The target is a TrfB transcriptional repressor domain-containing protein from the Pseudomonas aeruginosa group, and the sequence shown may be a single domain of it. Its binding site is a largely hydrophobic surface formed by two helical stretches and the adjoining loops.

Target sequence: MTQPQKPTLTLLQFEVIAYFIRSRDPARTAARLVLVEGHSNTEAVAATSMTKAAVSNAVNRFRKAHLRILDAYLPPE

The binder is a nanobody (VHH) that starts as: QLQLVESGGGLVQAGGSMRLSCAASRNTEFYVVGWHRQAPGKQRELVAKIFEGFTRYADSVKGRFTISRDNTKNTVYLQMNSLKVEDTAVYYCAAANIGTGETYWGQGTQVTVSS

Predicted complex (target, then binder):
């Protein structure tokens, strides 16, 4: 499927992090729609019947996990 | 075990652009990959790093340099725009395995920015 915008993660990358942060549905589905499939937060709200805040939080849990991994390796000094 | 080979360096005028490539001998999916540089008489410093599409940059290059990754080619790129004389250095590719912590380094490629 051709994505209309650049996704952040492949499905494999997403599923690995989902496992470690113990992401569960419906939050996991919302985050996948946004981070893997490139949908808007609004589209994820509609698809999961979650609140806007809950979708934002679900996506941000993944982003924070990736940034913590990134910051742990190849430090500036 | 993991081999990294940099290419794309050379001489460029200030204000110009250059793209560096770091070819890995195998898939780097579970690695944080980055570029460091070392100018004459200075300590090696991190320029940019990437993990699964997430990036960090040194303040000195933010907005001018872009790191990117093409896993189908096992290659990481550094696009350098608006180059300054101060960017002159040997640029090294590095990759750190997030499971073992082992860090691998390339041999470096020279970038020289002339005024």

Every structure and every effect on binding described here is predicted by computer, not measured. Numbering runs sequentially along each chain and follows no antibody scheme. All swaps are in the binder, and each trial is compared with the baseline, the best design up to that point.

Q: Trial 1 combines F54L in CDR2 with G99F in CDR3. Phe54 rests against target Thr8, Arg63, His66 and Leu67, while Gly99 has no lasting contact. What happens?

A: Predicted affinity is higher, and both swaps enter the baseline. Leu54 meets target His66, Leu67 and Leu70, and Phe99 reaches target Tyr19 and Phe20. Among other shifts, binder Phe51 gains a backbone hydrogen bond to target His66, while binder Glu52 loses a hydrogen bond to it. The added aromatic packing may help, but neither swap is tested alone.

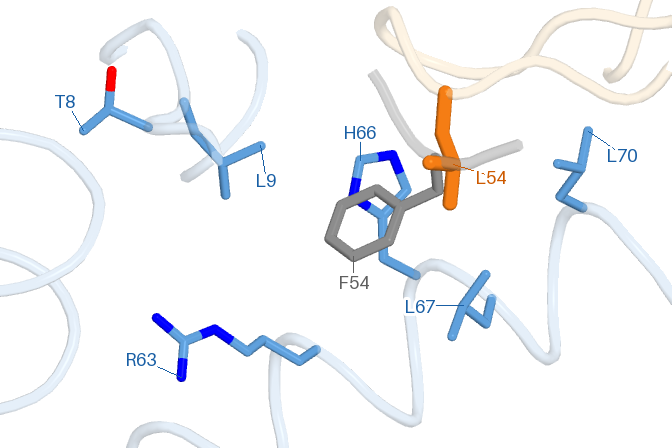
F54L, with the old side chain gray, the new one orange, and target residues including Arg63, His66, Leu67 and Leu70 blue. Only one of the repeated predictions is pictured each time, with dashes for its possible hydrogen bonds; some don't hold up in repeat predictions, and the text doesn't count them.

Q: Trial 2 makes E52F and R56E in CDR2. Glu52 touches target Gln13 and His66; Arg56 touches target Leu70 and forms a salt bridge with Asp71. How does the pair fare?

A: It ranks far worse and is dropped. The model cannot place the binder with confidence. Glu56 may repel target Asp71, though this trial cannot separate the two swaps.

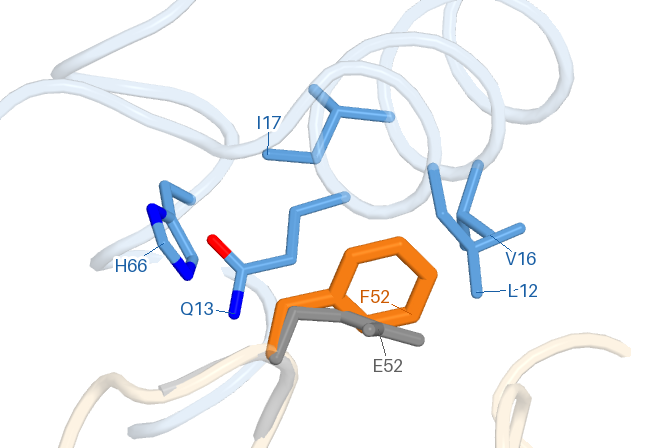
E52F overlaid on the baseline pose, near target Gln13, Ile17 and His66.

Q: Trial 3 introduces two aspartates, E29D in CDR1 and G101D in CDR3. Glu29 lies against target Val16, and Gly101 grazes target Tyr73. What follows?

A: The variant is far less likely to bind, by the model, and the baseline stays. No reliable pose emerges. Shorter reach at position 29 or lost glycine flexibility at 101 could be responsible.

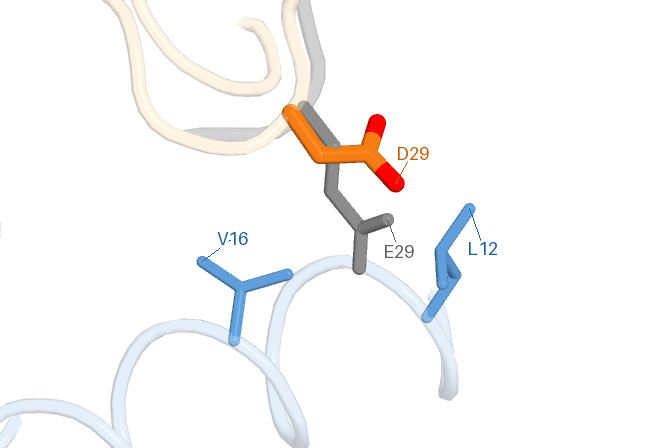
E29D overlaid on the baseline pose, near target Leu12 and Val16.

Q: Trial 4 is A96W in CDR3, where alanine sits against target Tyr73 and Leu74. What does tryptophan do here?

A: The modelled interaction gets much weaker, so Ala96 stays. The complex has no dependable arrangement, probably because a space suited to a methyl group cannot hold an indole ring.

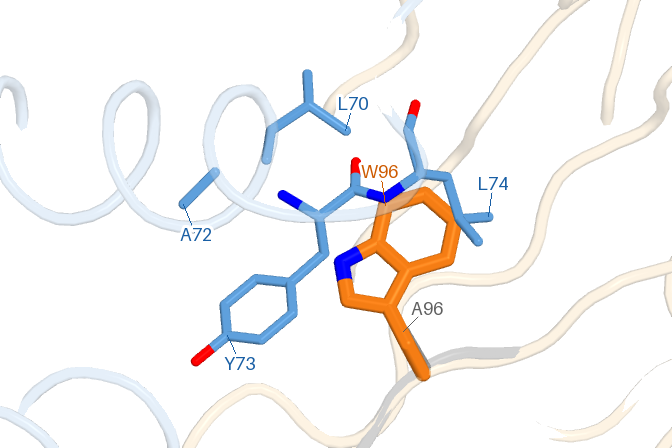
A96W overlaid on the baseline pose, beside target Leu70, Tyr73 and Leu74.

Q: Trial 5 makes T103L in CDR3. Thr103 only brushes target Leu74. How does leucine compare?

A: It ranks worse and is not kept. With the pose uncertain, contacts offer no explanation; threonine may simply suit the local backbone better.

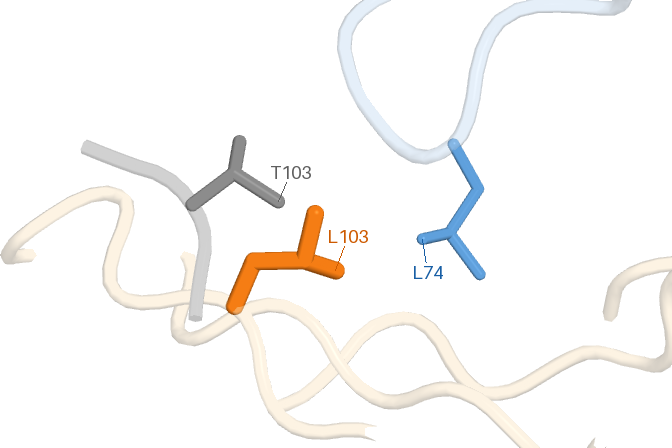
T103L beside target Leu74.

Q: Trial 6 tests E52F alone. Glu52 contacts target Gln13 and His66, with a backbone hydrogen bond to the latter. What is the result?

A: Predicted affinity is much higher, and this becomes the baseline. Phe52 still touches target Gln13 and His66 and adds Leu9 and Ile17, suggesting that the ring fills a hydrophobic patch poorly suited to a carboxylate. Binder Glu29 now hydrogen-bonds to target Gln13 and binder Phe30 meets target Leu12, while a few packing contacts elsewhere lapse. This points to R56E as the likely problem in trial 2.

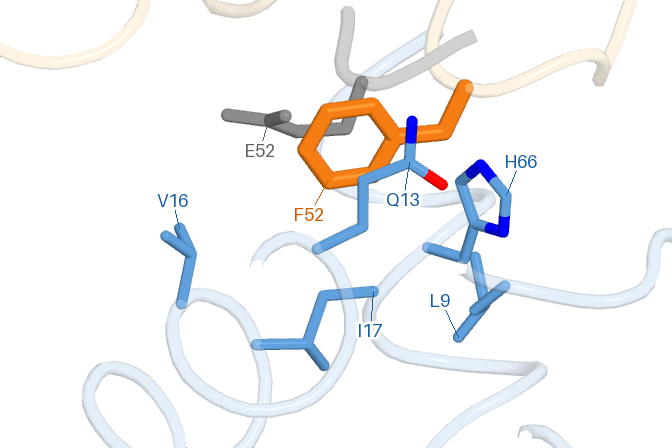
E52F among target Leu9, Gln13, Ile17 and His66.

Q: Trial 7 pairs I50F with R56Q in CDR2. Ile50 skims target Leu70, while Arg56 touches that leucine and pairs with target Asp71. Which way does the prediction go?

A: The design ranks far worse, and both swaps are discarded. Neither new residue holds a steady contact with the target. A bulkier residue at position 50 might distort CDR2, but its share of the effect is unknown.

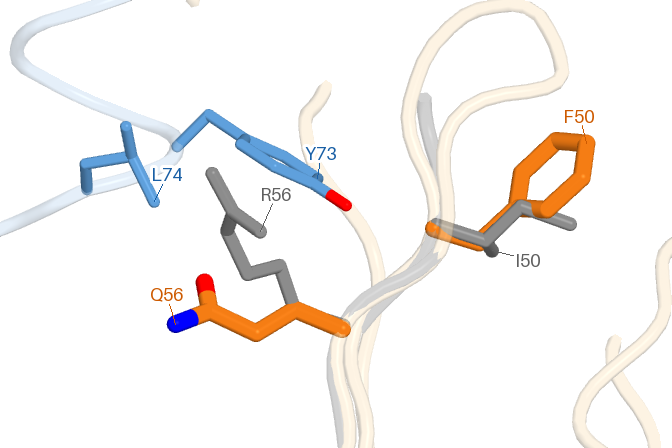
R56Q and I50F near target Tyr73 and Leu74, with the previous binder overlaid on the new pose.

Q: Trial 8 is N97W in CDR3. Asn97 makes only glancing contact with target Tyr73. What comes of it?

A: The modelled interaction gets far weaker, and Asn97 remains. No trustworthy pose is found. Since asparagine hardly engages the target, tryptophan may act by upsetting the shape of the loop.

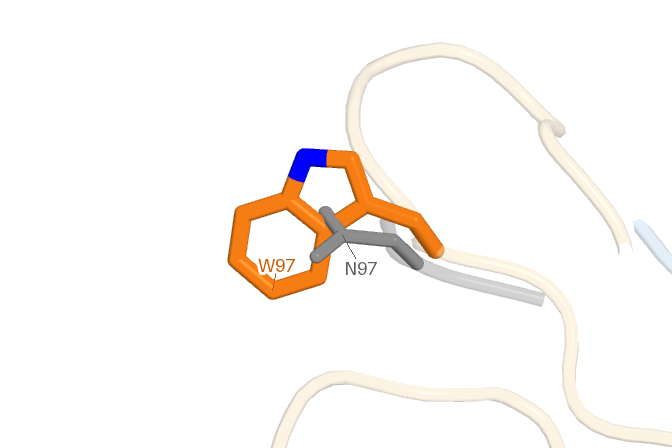
N97W overlaid on the baseline pose, with no target residue close enough to draw.

Q: Trial 9 makes V32F in CDR1. Val32 nestles against target Leu70, Tyr73 and Leu74. How does a larger hydrophobic residue fare?

A: Predicted affinity is much lower, so valine is retained. The binder has no convincing placement, plausibly because the ring crowds an already close fit.

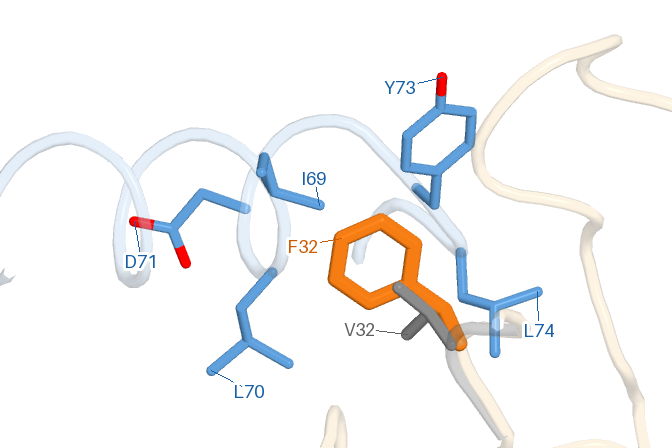
V32F overlaid on the baseline pose, facing target Leu70, Tyr73 and Leu74.

Q: Trial 10 is I98M in CDR3. Ile98 touches target Phe20, Ile69 and Tyr73, and makes a backbone hydrogen bond to that tyrosine. What does methionine bring?

A: It ranks about the same, and the baseline is unchanged. Met98 keeps the hydrogen bond and trades packing against target Tyr73 for Val16, apparently an even exchange.

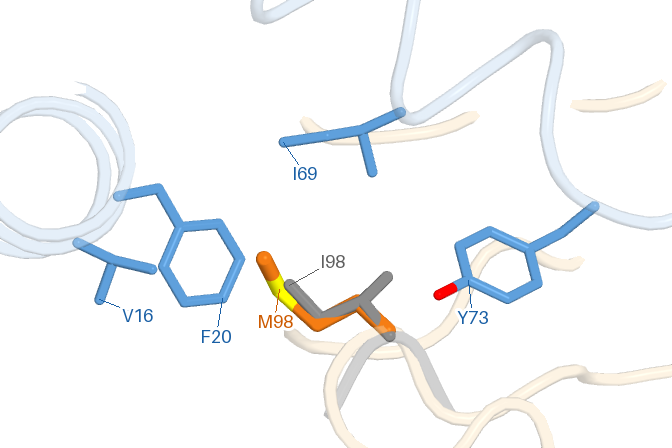
I98M among target Val16, Phe20, Ile69 and Tyr73.

Q: Trial 11 tries A96I, again replacing the alanine next to target Tyr73 and Leu74. How does isoleucine do?

A: The variant is far less likely to bind, by the model, and is set aside. Its pose is unresolved, as with tryptophan, which strengthens the inference that this position has little spare room.

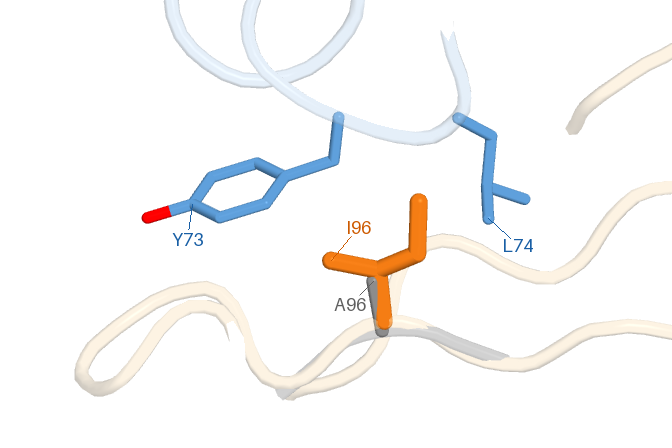
A96I overlaid on the baseline pose, beside target Tyr73 and Leu74.

Q: Trial 12 combines F51L and T55G in CDR2. Phe51 lies against target His66, Ile69 and Leu70, with a backbone hydrogen bond to the histidine; Thr55 scarcely reaches target Leu70. What is the effect?

A: The modelled interaction gets stronger, and both swaps join the baseline. The new residues keep the same contacts, while binder Phe30 gains one with target Gln13. The local contacts do not explain the improvement; a smaller side chain or a more flexible turn may let the loop settle better.

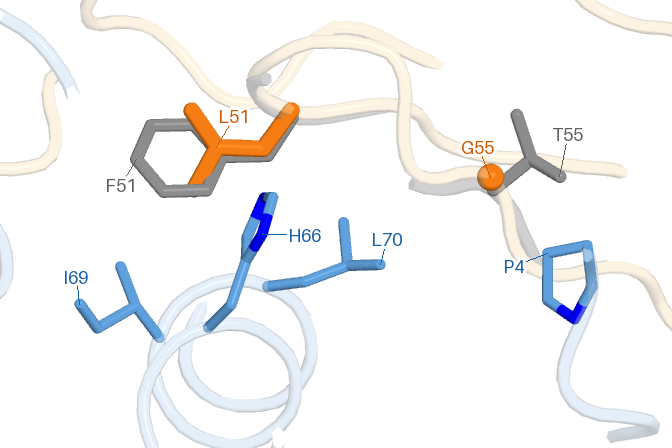
F51L and T55G near target His66, Ile69 and Leu70.

Q: Trial 13 makes K49V in CDR2. Lys49 hydrogen-bonds to the backbone of target Leu70, Tyr73 and Leu74 and leans on both leucines. What happens with valine?

A: It ranks far worse, so lysine stays. The model finds no secure pose. Lysine's amino group probably caps backbone carbonyls exposed at the end of the target helix, which valine cannot do.

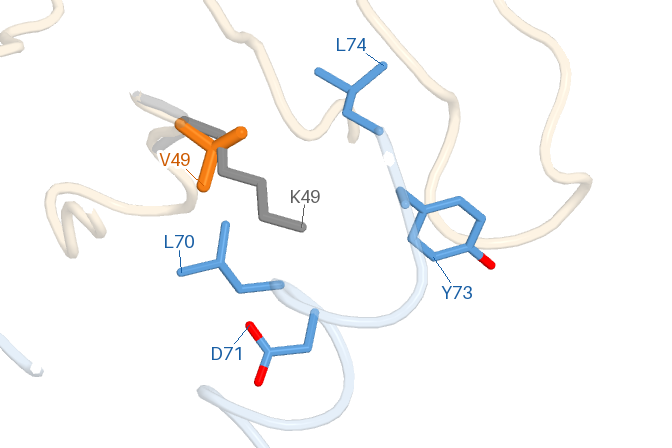
K49V overlaid on the baseline pose, near target Leu70, Asp71, Tyr73 and Leu74.

Q: Trial 14 joins N97W with I98F. Asn97 grazes target Tyr73, while Ile98 contacts target Ile69 and Tyr73 and has a backbone hydrogen bond to the latter. How does the combination fare?

A: Predicted affinity is far lower, and neither swap is kept. Trp97 hardly touches target Tyr73; Phe98 retains the hydrogen bond and meets target Val16, Phe20 and Ile69. These contacts do not account for the drop, but trial 8 makes N97W the likelier cause.

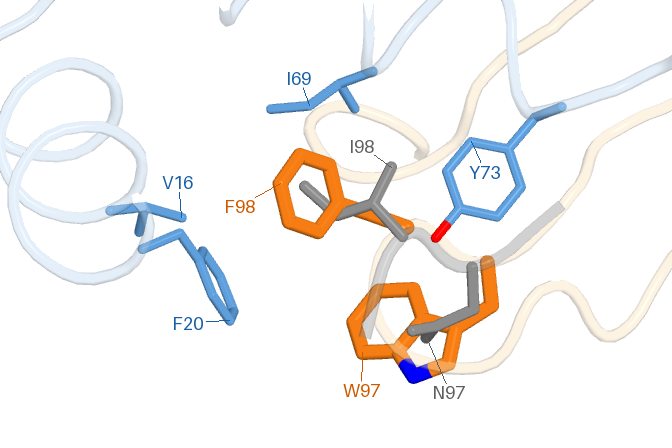
I98F and N97W with target Val16, Phe20, Ile69 and Tyr73.

Q: Trial 15 is G101W, at the CDR3 glycine that lightly touches target Tyr73. What does the model predict?

A: The interaction it models gets much weaker, and Gly101 is retained. No clear pose results. Together with trial 3, this suggests that the loop needs glycine's small size or backbone freedom.

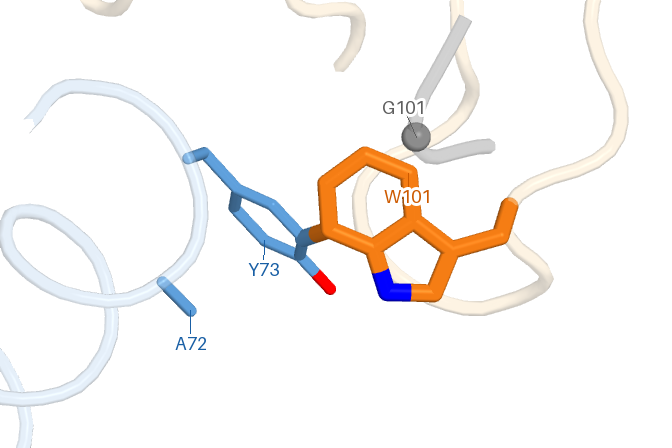
G101W near target Ala72 and Tyr73.

Q: Trial 16 repeats I98M on the current baseline, where Ile98 touches target Ile69 and Tyr73 and keeps its backbone hydrogen bond. Does the setting matter?

A: Predicted affinity is again about level, so isoleucine stays. Met98 preserves the hydrogen bond and contacts target Val16, Phe20 and Ile69. Either hydrophobic chain seems adequate.

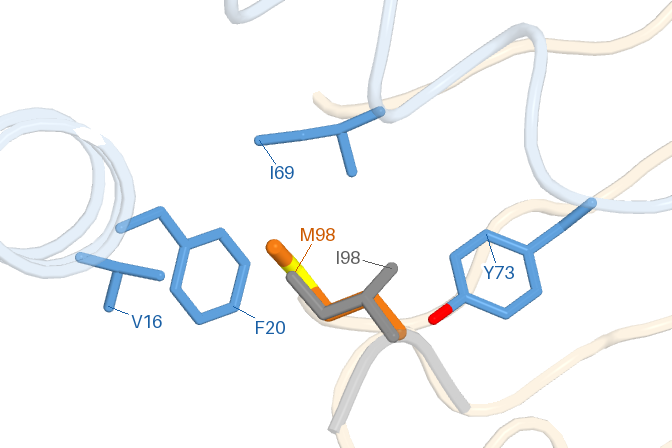
I98M beside target Val16, Phe20, Ile69 and Tyr73.

Q: Trial 17 makes K49L, replacing the lysine that bonds to the backbone of target Leu70, Tyr73 and Leu74. How does leucine fare?

A: The design is far less likely to bind, by the model, and the baseline holds. The pose is again uncertain. Leucine reaches further than valine, but its side chain also donates no hydrogen bonds, so hydrophobic bulk appears to be no substitute for the amino group.

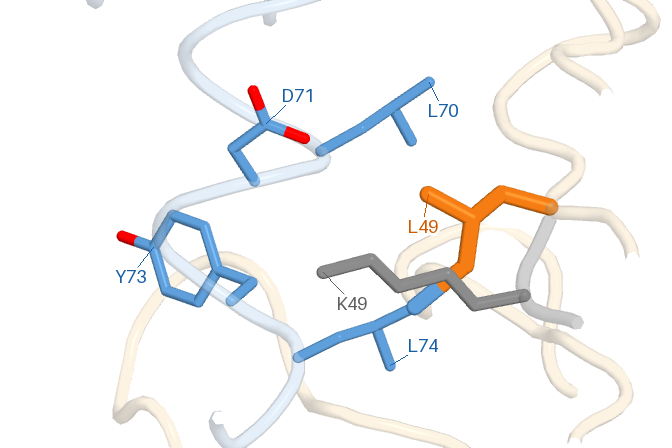
K49L overlaid on the baseline pose, near target Leu70, Tyr73 and Leu74.

Q: Trial 18 is R56T. Arg56 lies along target Leu67 and Leu70 and forms the salt bridge with Asp71. What does threonine change?

A: The variant ranks about the same, and Arg56 stays. Thr56 touches only target Leu70, while binder Lys49 gains a hydrogen bond to the backbone of target Asp71. The salt bridge therefore looks dispensable, and its loss alone is unlikely to explain trials 2 and 7.

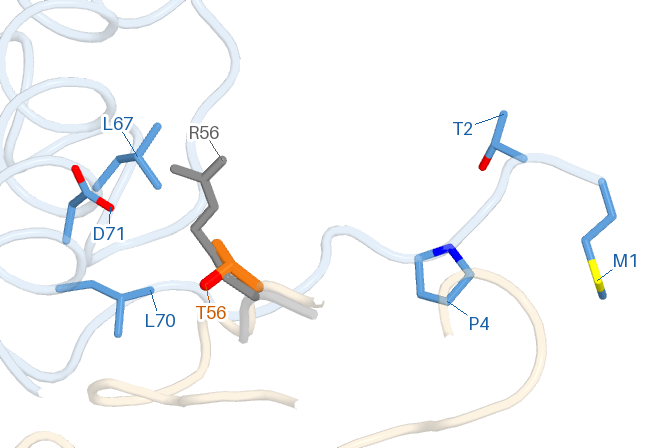
R56T near target Leu67, Leu70 and Asp71.

The best design overall is the baseline from trial 12, carrying F51L, E52F, F54L, T55G and G99F. It ranks far better than the start, and its interface is predicted with confidence.

Final sequence: QLQLVESGGGLVQAGGSMRLSCAASRNTEFYVVGWHRQAPGKQRELVAKILFGLGRYADSVKGRFTISRDNTKNTVYLQMNSLKVEDTAVYYCAAANIFTGETYWGQGTQVTVSS

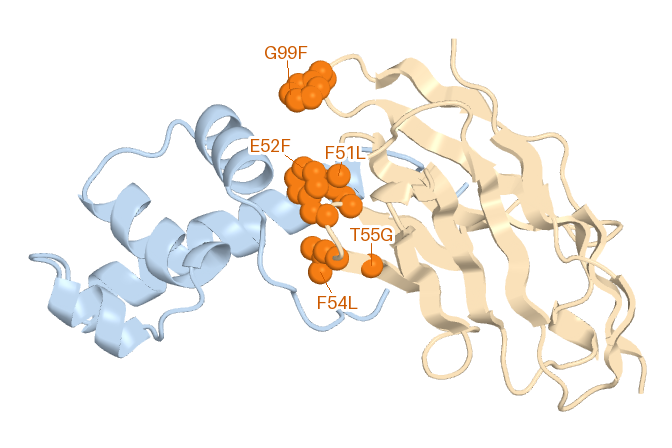
The whole final complex, with the target pale blue, the binder pale orange and side chains that differ from the start as orange spheres.

For this target, the predictions favor broad hydrophobic coverage around a polar anchor. Binder Lys49 supplies that anchor by bonding to the backbone of target Leu70, Tyr73 and Leu74, while compact binder residues Val32 and Ala96 fit closely alongside. Binder Phe52, the only swap shown to help on its own, extends the interface to target Leu9 and Ile17. Binder Leu51 and Leu54 cover the helix around target His66, and binder Phe99 covers target Val16 and Phe20, though these swaps, like T55G, are favored only as members of pairs. Binder position 98 accepts isoleucine or methionine, and position 56 arginine or threonine.

The predictions argue against aliphatic replacements for binder Lys49, extra bulk at 32 or 96, tryptophan at 97 or 101, leucine at 103, and probably a negative charge at 56, opposite target Asp71.